The target was competence protein ComEA from Pelagibaculum spongiae.

Target sequence: MATAESSTKSTLAQTAVQAESVIDINQASAEQIADALKGVGLSKAQAIVAYREVHGPFVKAEELIKVKGIGQSTVAKNIQRIQINLQ

Starting antibody Fv, with heavy (HC) and light (LC) chains each numbered sequentially: VH: EVQLVQSGAEVKKPGESLKISCKGSGYTSTHDRIGWVRQMPGKGLEWMGVIHVNFGVTRYSPSFQGQVTISADKSISTAYLQWSSLKASDTAMYYCARVMNSESGTSYLNGMDVWGKGTTVTVSS VL: QSVLTQPPSASGTPGQRVTISCSGSSSDLGRAGFYWYQQLPGTAPKLFIYRNDERASGVPDRFSGSKSGTSASLAISGLRSEDEADYYCAAVLRLNGDTVFGTGTKVTVL

Predicted starting complex, target first:
Amino acid sequence: MATAESSTKSTLAQTAVQAESVIDINQASAEQIADALKGVGLSKAQAIVAYREVHGPFVKAEELIKVKGIGQSTVAKNIQRIQINLQ
Amino acid sequence: EVQLVQSGAEVKKPGESLKISCKGSGYTSTHDRIGWVRQMPGKGLEWMGVIHVNFGVTRYSPSFQGQVTISADKSISTAYLQWSSLKASDTAMYYCARVMNSESGTSYLNGMDVWGKGTTVTVSS
Amino acid sequence: QSVLTQPPSASGTPGQRVTISCSGSSSDLGRAGFYWYQQLPGTAPKLFIYRNDERASGVPDRFSGSKSGTSASLAISGLRSEDEADYYCAAVLRLNGDTVFGTGTKVTVL
Repeated sequence: MATAESSTKSTLAQTAVQAESVIDINQASAEQIADALKGVGLSKAQAIVAYREVHGPFVKAEELIKVKGIGQSTVAKNIQRIQINLQ
Repeated sequence: EVQLVQSGAEVKKPGESLKISCKGSGYTSTHDRIGWVRQMPGKGLEWMGVIHVNFGVTRYSPSFQGQVTISADKSISTAYLQWSSLKASDTAMYYCARVMNSESGTSYLNGMDVWGKGTTVTVSS
Repeated sequence: QSVLTQPPSASGTPGQRVTISCSGSSSDLGRAGFYWYQQLPGTAPKLFIYRNDERASGVPDRFSGSKSGTSASLAISGLRSEDEADYYCAAVLRLNGDTVFGTGTKVTVL
């Protein structure tokens, strides 16, 4: 019962369960994209990275539909997780 | 060590089709992007476009959009440049080059660090 | 349309310093950095300078690059006869990834 640190971490983890991951689609790795976006596995995340490596950065989240295997519904369910930064 | 091996010189007539190749060796194709560059006789370098070999994603220079087809066969690590109907003005040296690899989101901004020796294409009546 | 303009030629005697300019036509050119390629007669281009001022592997330290605004410069210190070649600057456009080559400079060693 002396491990208050363990109990504190469990409580904080529970209260943070609804926090959404937000990634910069133009900077994130394929692995980070796959971790953050629902319905986007590693293969689709690699396709997203390949697309931006050829066409340059995405300007809008909606442009993700140009990536093979990414449809409108996938973009819509992830819209709150996608950040667009142009450098 | 990465090398790009280009197909041999071509002598063609106007109206003929042509497909030239650029084969990578000693490298995986996971992030390979291959650019194509034209150099007309006595002239400078012109960027034609680029392909991501593994995913087949292409981009063309506006000057070459609709004039050529860039494609790839990832199973043999080979990129292609193709004309459906050659013109005398297509007479040039054609280089392929690998875009420098990077794990960052800005790798599309990289230059070309490995070049093939070029394929001479001569189109004359 | 985006253009990188270079002088058509530059020359020097052995041991001199030669500088090649590269001027961009728009502010989008060079935001992501400039590249320099050497093309020896009858050969493929070779990357010499990347990201404005970083030398590629095997490039002598007498080659240096710099950037000022939308312009870039390549300097060759201690000019040697083997430096006689065509030199091209290049930039990649930030918004779409297109590569733009400069007009090219023929360096002659007198």

All structures and binding outcomes here came from prediction rather than experiment.

In the first trial, alanine in place of HC Gly105, serine in place of HC Tyr108 and arginine in place of LC Asn96 were predicted to diminish binding sharply. Tyr108, in CDR-H3, had rested against target Glu53, Gly56 and Pro57, while the other two barely reached ComEA. The variant could not be placed reliably, leaving the cause unresolved.

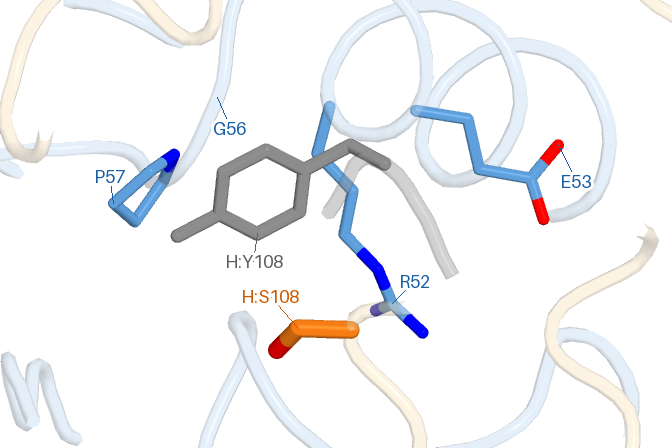
Serine (orange) in place of HC Tyr108 (gray), overlaid on the parent pose near target Glu53, Gly56 and Pro57 (blue). Throughout, dashed lines are the polar contacts of just the one model drawn; the text counts only contacts that most of the models share.

With arginine in place of both HC Tyr108 and LC Leu95, the Fv was predicted to bind worse. Arg108 made no lasting contact and Arg95 only grazed target His55. A new hydrogen bond from LC Arg94 to the target Leu86 backbone apparently did not compensate.

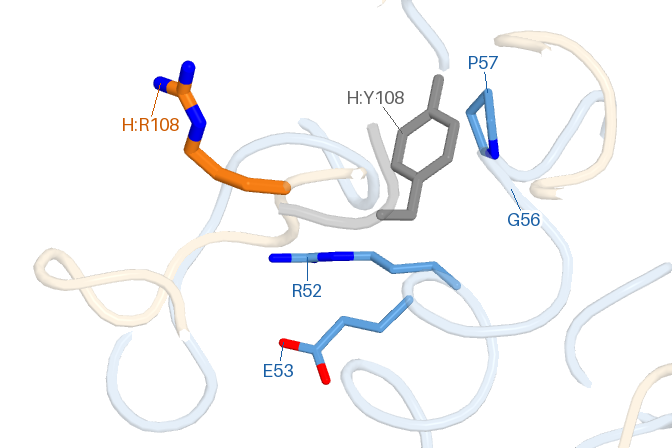
Arginine in place of HC Tyr108, with target Arg52, Glu53, Gly56 and Pro57.

Arginine in place of HC Phe55, with valine in place of LC Leu95, was expected to reduce affinity greatly. Leu95 had been peripheral, but Phe55, in CDR-H2, had covered Gln46, Ala47 and Ala50 on a target helix. No dependable pose emerged; a charged side chain may suit that alanine-rich patch poorly.

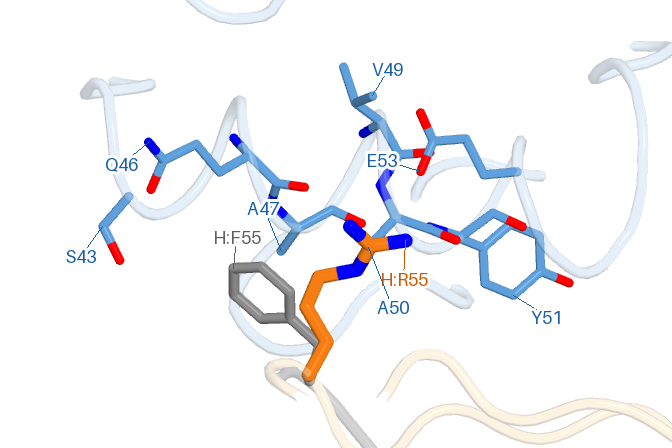
Arginine in place of HC Phe55, overlaid on the parent pose near target Gln46, Ala47 and Ala50.

The next trial put proline in place of HC Gly105, methionine in place of HC Tyr108 and lysine in place of LC Arg94, and was predicted to diminish binding. Pro105 met target Gln27, and Lys94 hydrogen-bonded to the target Gln87 backbone. Met108 lay against target Arg52 and Glu53 but left Gly56 and Pro57, a loss that may have outweighed the gains.

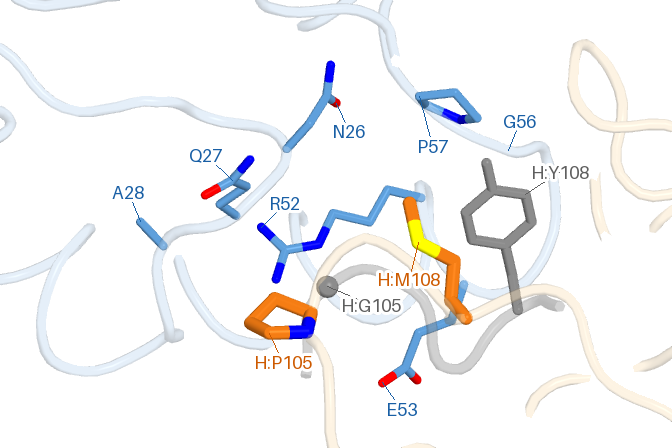
Methionine in place of HC Tyr108 and proline in place of HC Gly105, with target Gln27, Arg52, Glu53 and Pro57.

Histidine in place of HC Thr106, valine in place of HC Ser107 and tyrosine in place of LC Arg94 were expected to enhance affinity. His106 remained marginal, but Val107 packed against target Pro57 and Gln87. In CDR-L3, where arginine had only brushed target Pro57, Leu86 and Gln87, Tyr94 settled against them and hydrogen-bonded to the Gln87 backbone. Nonpolar surface around the proline plausibly helped, although no mutation was isolated. This variant became the parent sequence.

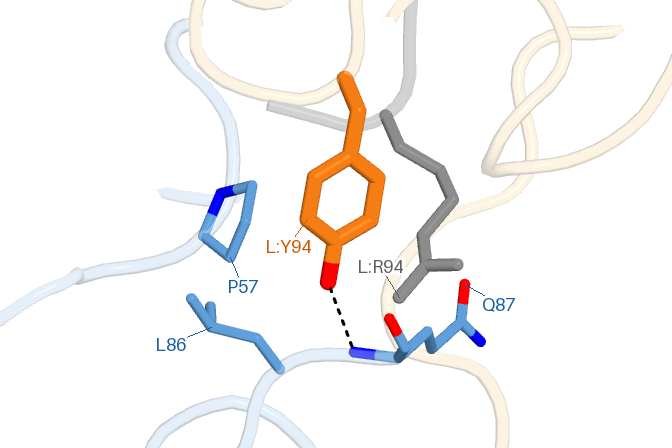
Tyrosine in place of LC Arg94, with target Pro57, Leu86 and Gln87.

A variant with methionine in place of HC His52, aspartate in place of HC Thr58 and threonine in place of LC Arg31 was predicted to bind much worse. His52 had touched target Ala50, the Thr58 backbone had hydrogen-bonded to target His55, and Arg31 had bonded to the target Gln87 backbone. Without a credible pose, any of these changes could have been responsible.

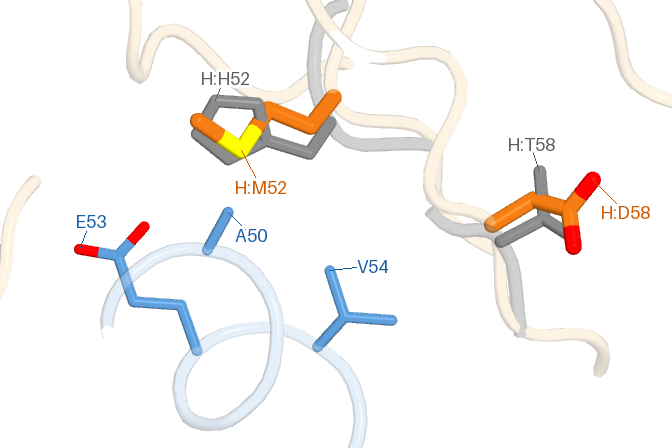
Methionine in place of HC His52 and aspartate in place of HC Thr58, overlaid on the parent pose near target Ala50 and Val54.

Histidine in place of HC Arg33, aspartate in place of HC Ser102 and phenylalanine in place of LC Tyr94 were predicted to diminish binding severely. Arg33, in CDR-H1, had held target Glu53 through a salt bridge and a bond to its backbone, which the shorter, mostly neutral histidine would probably not reproduce. Ser102 had been marginal, and phenylalanine lacked the hydroxyl of Tyr94. No reliable complex was obtained to test these explanations.

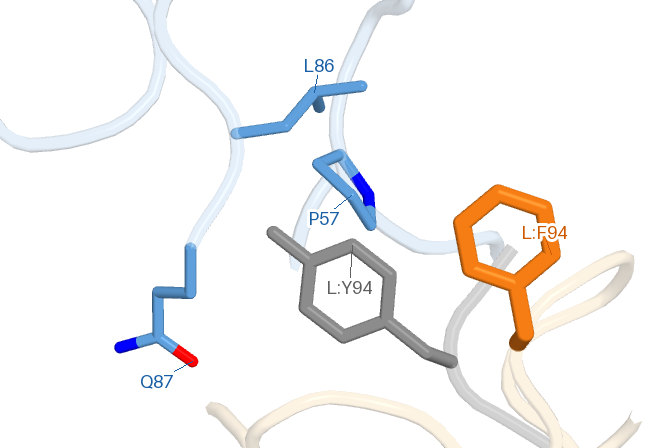
Phenylalanine in place of LC Tyr94, overlaid on the parent pose near target Pro57, Leu86 and Gln87.

Threonine in place of HC Arg59 and glutamine in place of LC Gly97 were expected to reduce affinity substantially. Arg59 had leaned on target His55, and Gly97 had sat at the edge of target Val54, His55 and Gly56. Glutamine may have crowded the end of this helix, but the binding mode was uncertain.

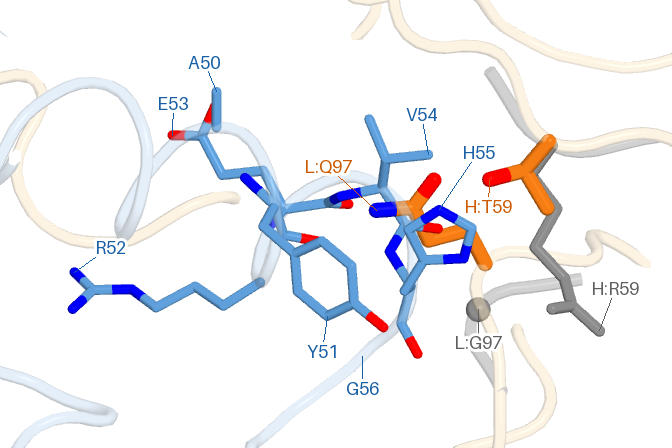
Glutamine in place of LC Gly97 and threonine in place of HC Arg59, overlaid on the parent pose near target Val54, His55 and Gly56.

Given proline in place of HC Arg59 and threonine in place of HC Ser104, the Fv was predicted to bind far worse. Ser104 had only skimmed target Gln27 and Ser29. Proline might have distorted the backbone beside HC Thr58, a partner of target His55, though no trustworthy pose showed this.

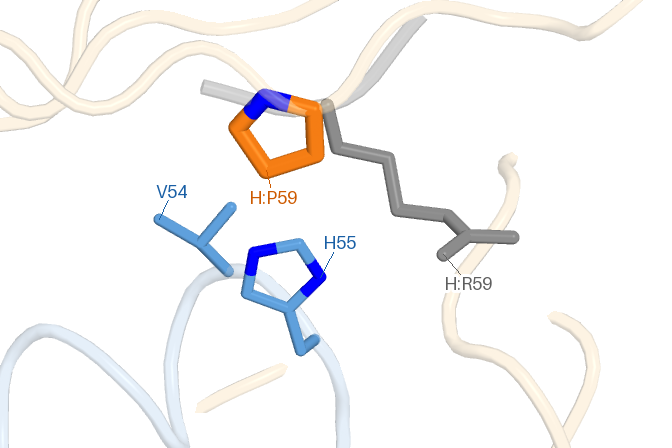
Proline in place of HC Arg59, overlaid on the parent pose near target Val54 and His55.

Asparagine in place of both HC His31 and HC Arg59 was predicted to boost binding. Position 31 lost a faint contact with target Gln46. Asn59 kept the packing against target His55 and added a hydrogen bond to the target Val54 backbone, suggesting that a short amide fitted the helix end. The gain came despite loss of the HC Arg33 salt bridge and some CDR-H3 packing. Both mutations entered the parent sequence.

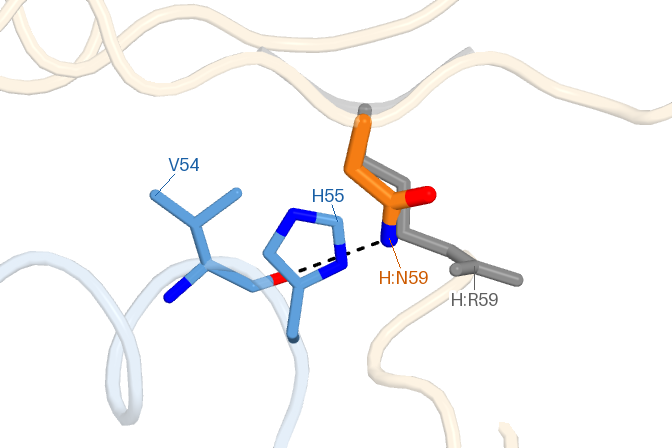
Asparagine in place of HC Arg59, with target Val54 and His55.

Leucine in place of HC Glu103, with phenylalanine in place of LC Tyr94, was expected to reduce affinity. Neither residue at 103 engaged ComEA. Phe94 retained target Pro57 but lost Leu86 and Gln87, and LC Arg31 shifted its bond from the Gln87 backbone to that of Leu86. The tyrosine hydroxyl thus appeared to secure the end of the target chain.

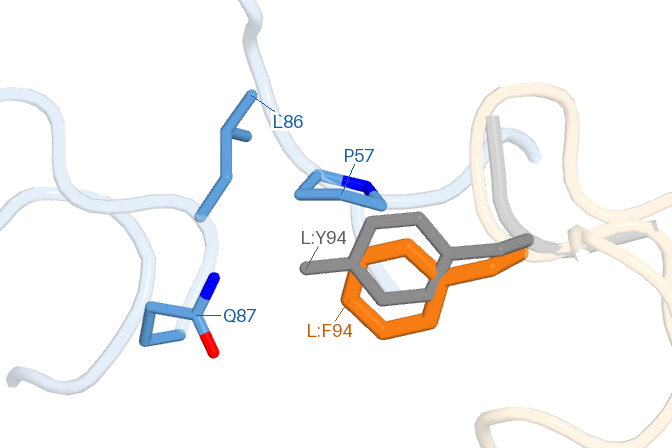
Phenylalanine in place of LC Tyr94, with target Pro57, Leu86 and Gln87.

With leucine in place of both HC His52 and HC Tyr108, the variant was predicted to bind much worse and had no convincing pose. His52 had packed against target Ala50, and Tyr108 against target Pro57 and Gln87. As with methionine earlier, an aliphatic residue may have replaced the histidine ring poorly, although neither was tested alone.

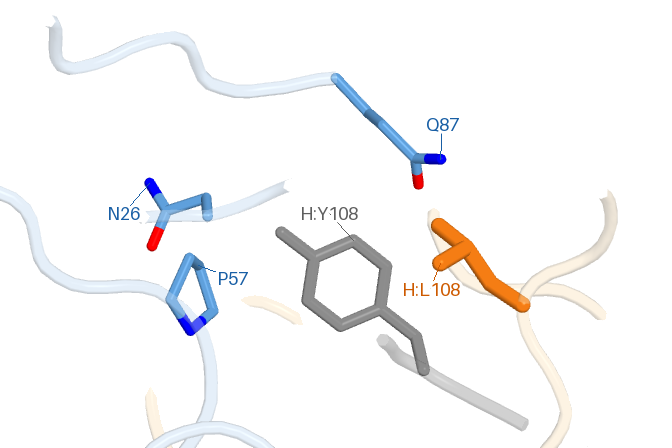
Leucine in place of HC Tyr108, overlaid on the parent pose near target Asn26, Pro57 and Gln87.

Aspartate in place of HC Ser102 and glycine in place of HC Tyr108 were expected to enhance affinity. Asp102 made no stable contact, and Gly108 only grazed target Glu53. However, HC His106 now packed against target Gln87, and HC Val107 gained target Asn26 and Pro57. Glycine may have let CDR-H3 settle in a way that serine, arginine, methionine and leucine had not, although each came with other mutations. The pair was carried into the parent sequence.

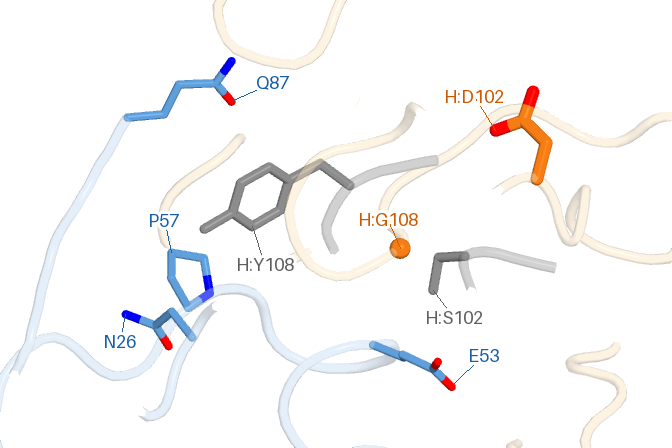
Glycine in place of HC Tyr108 and aspartate in place of HC Ser102, with target Asn26, Glu53, Pro57 and Gln87.

Isoleucine in place of HC Val107 and leucine in place of LC Tyr94 were predicted to diminish binding. Ile107 kept most of valine's contacts but lost target Gly56, and Leu94 reached only target Pro57. HC His106 and LC Arg31 also released target Gln87, which probably cost more than a new backbone bond between LC Gly97 and target His55 supplied.

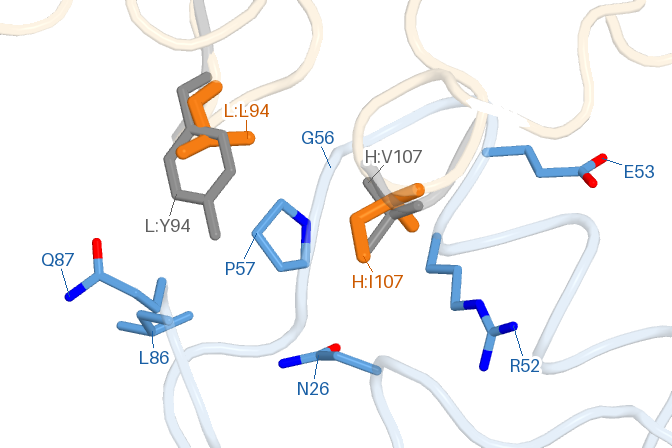
Isoleucine in place of HC Val107 and leucine in place of LC Tyr94, with target Asn26, Gly56, Pro57 and Gln87.

Alanine in place of HC Val57, proline in place of HC Thr58 and phenylalanine in place of LC Tyr94 were expected to reduce affinity greatly. No reliable pose was found. Alanine would offer less surface to target Tyr51 and Val54, proline could disrupt the backbone bond to target His55, and phenylalanine could not supply tyrosine's bond to target Gln87.

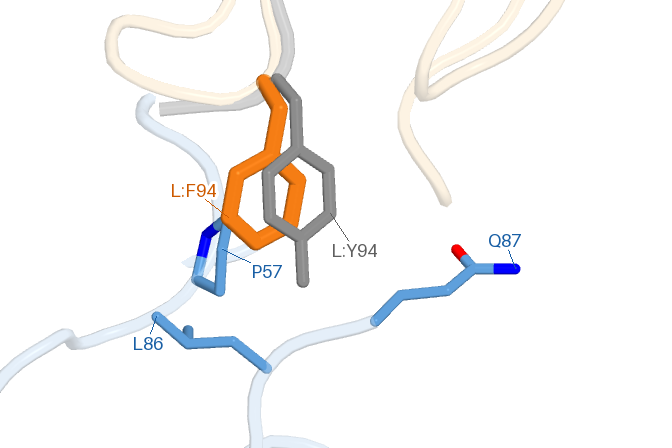
Phenylalanine in place of LC Tyr94, overlaid on the parent pose near target Pro57, Leu86 and Gln87.

A variant carrying proline in place of LC Leu95 and serine in place of LC Asn96 was predicted to bind worse. Pro95 packed against target Pro57 and Val59, improving on leucine's glancing contacts, while position 96 stayed peripheral. The contacts did not explain the outcome.

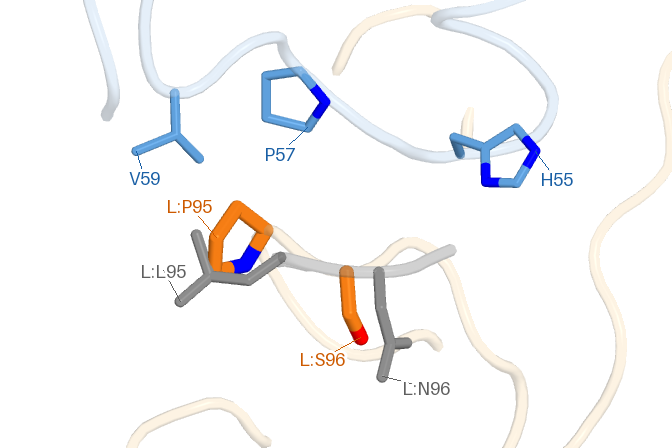
Proline in place of LC Leu95 and serine in place of LC Asn96, with target His55, Pro57 and Val59.

Tyrosine in place of HC Phe55, asparagine in place of HC His106 and phenylalanine in place of LC Tyr94 were predicted to diminish binding. Tyr55 preserved the helix packing and added a hydrogen bond to target Gln46. However, Asn106, Phe94 and LC Arg31 all lost target Gln87, which may have masked any benefit.

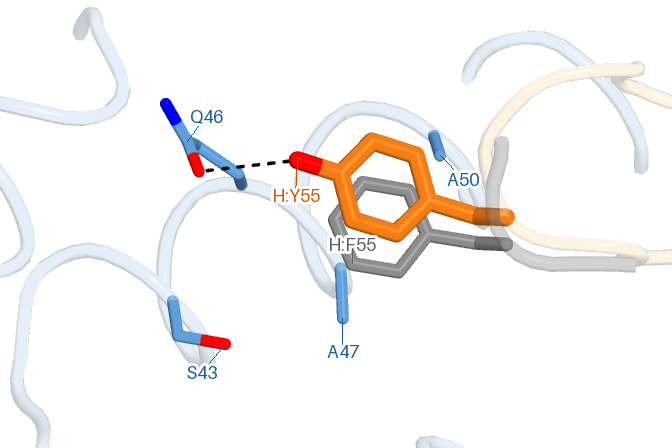
Tyrosine in place of HC Phe55, with target Gln46, Ala47 and Ala50.

The best design combined HC Asn31, Asn59, Asp102, His106, Val107 and Gly108 with LC Tyr94. It had a confidently modelled interface and was predicted to bind far better than the starting Fv.

Final sequence: VH: EVQLVQSGAEVKKPGESLKISCKGSGYTSTNDRIGWVRQMPGKGLEWMGVIHVNFGVTNYSPSFQGQVTISADKSISTAYLQWSSLKASDTAMYYCARVMNDESGHVGLNGMDVWGKGTTVTVSS VL: QSVLTQPPSASGTPGQRVTISCSGSSSDLGRAGFYWYQQLPGTAPKLFIYRNDERASGVPDRFSGSKSGTSASLAISGLRSEDEADYYCAAVLYLNGDTVFGTGTKVTVL

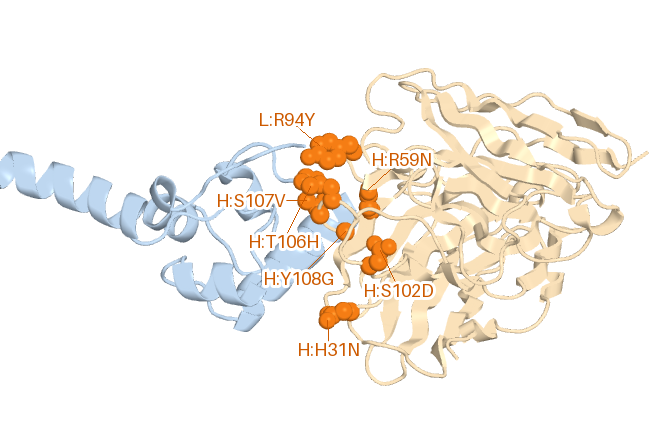
The final complex, with the target pale blue, the binder pale orange and side chains differing from the start as orange spheres.

Along the target helix, the predictions favored an aromatic ring at HC 55 over Gln46, Ala47 and Ala50, histidine at HC 52 beside Ala50, and valine at HC 57 against Tyr51 and Val54. Polar anchors came from HC Arg33, the HC Thr58 backbone and HC Asn59, which bonded to target Glu53, His55 and Val54, respectively. On the target loops, they favored a compact hydrophobic residue at HC 107 against Asn26, Gly56 and Pro57, with glycine at HC 108. Target Gln87 was best held by LC Tyr94, whose ring and hydroxyl both appeared useful, supported by LC Arg31 and HC His106.

The predictions disfavored variants that removed the hydroxyl at LC 94, replaced HC Arg33 or His52, put arginine at HC 55, or introduced proline at HC 58 or 59. Because mutations always came in groups, these preferences remained inferences, and added contacts alone did not ensure better predicted binding.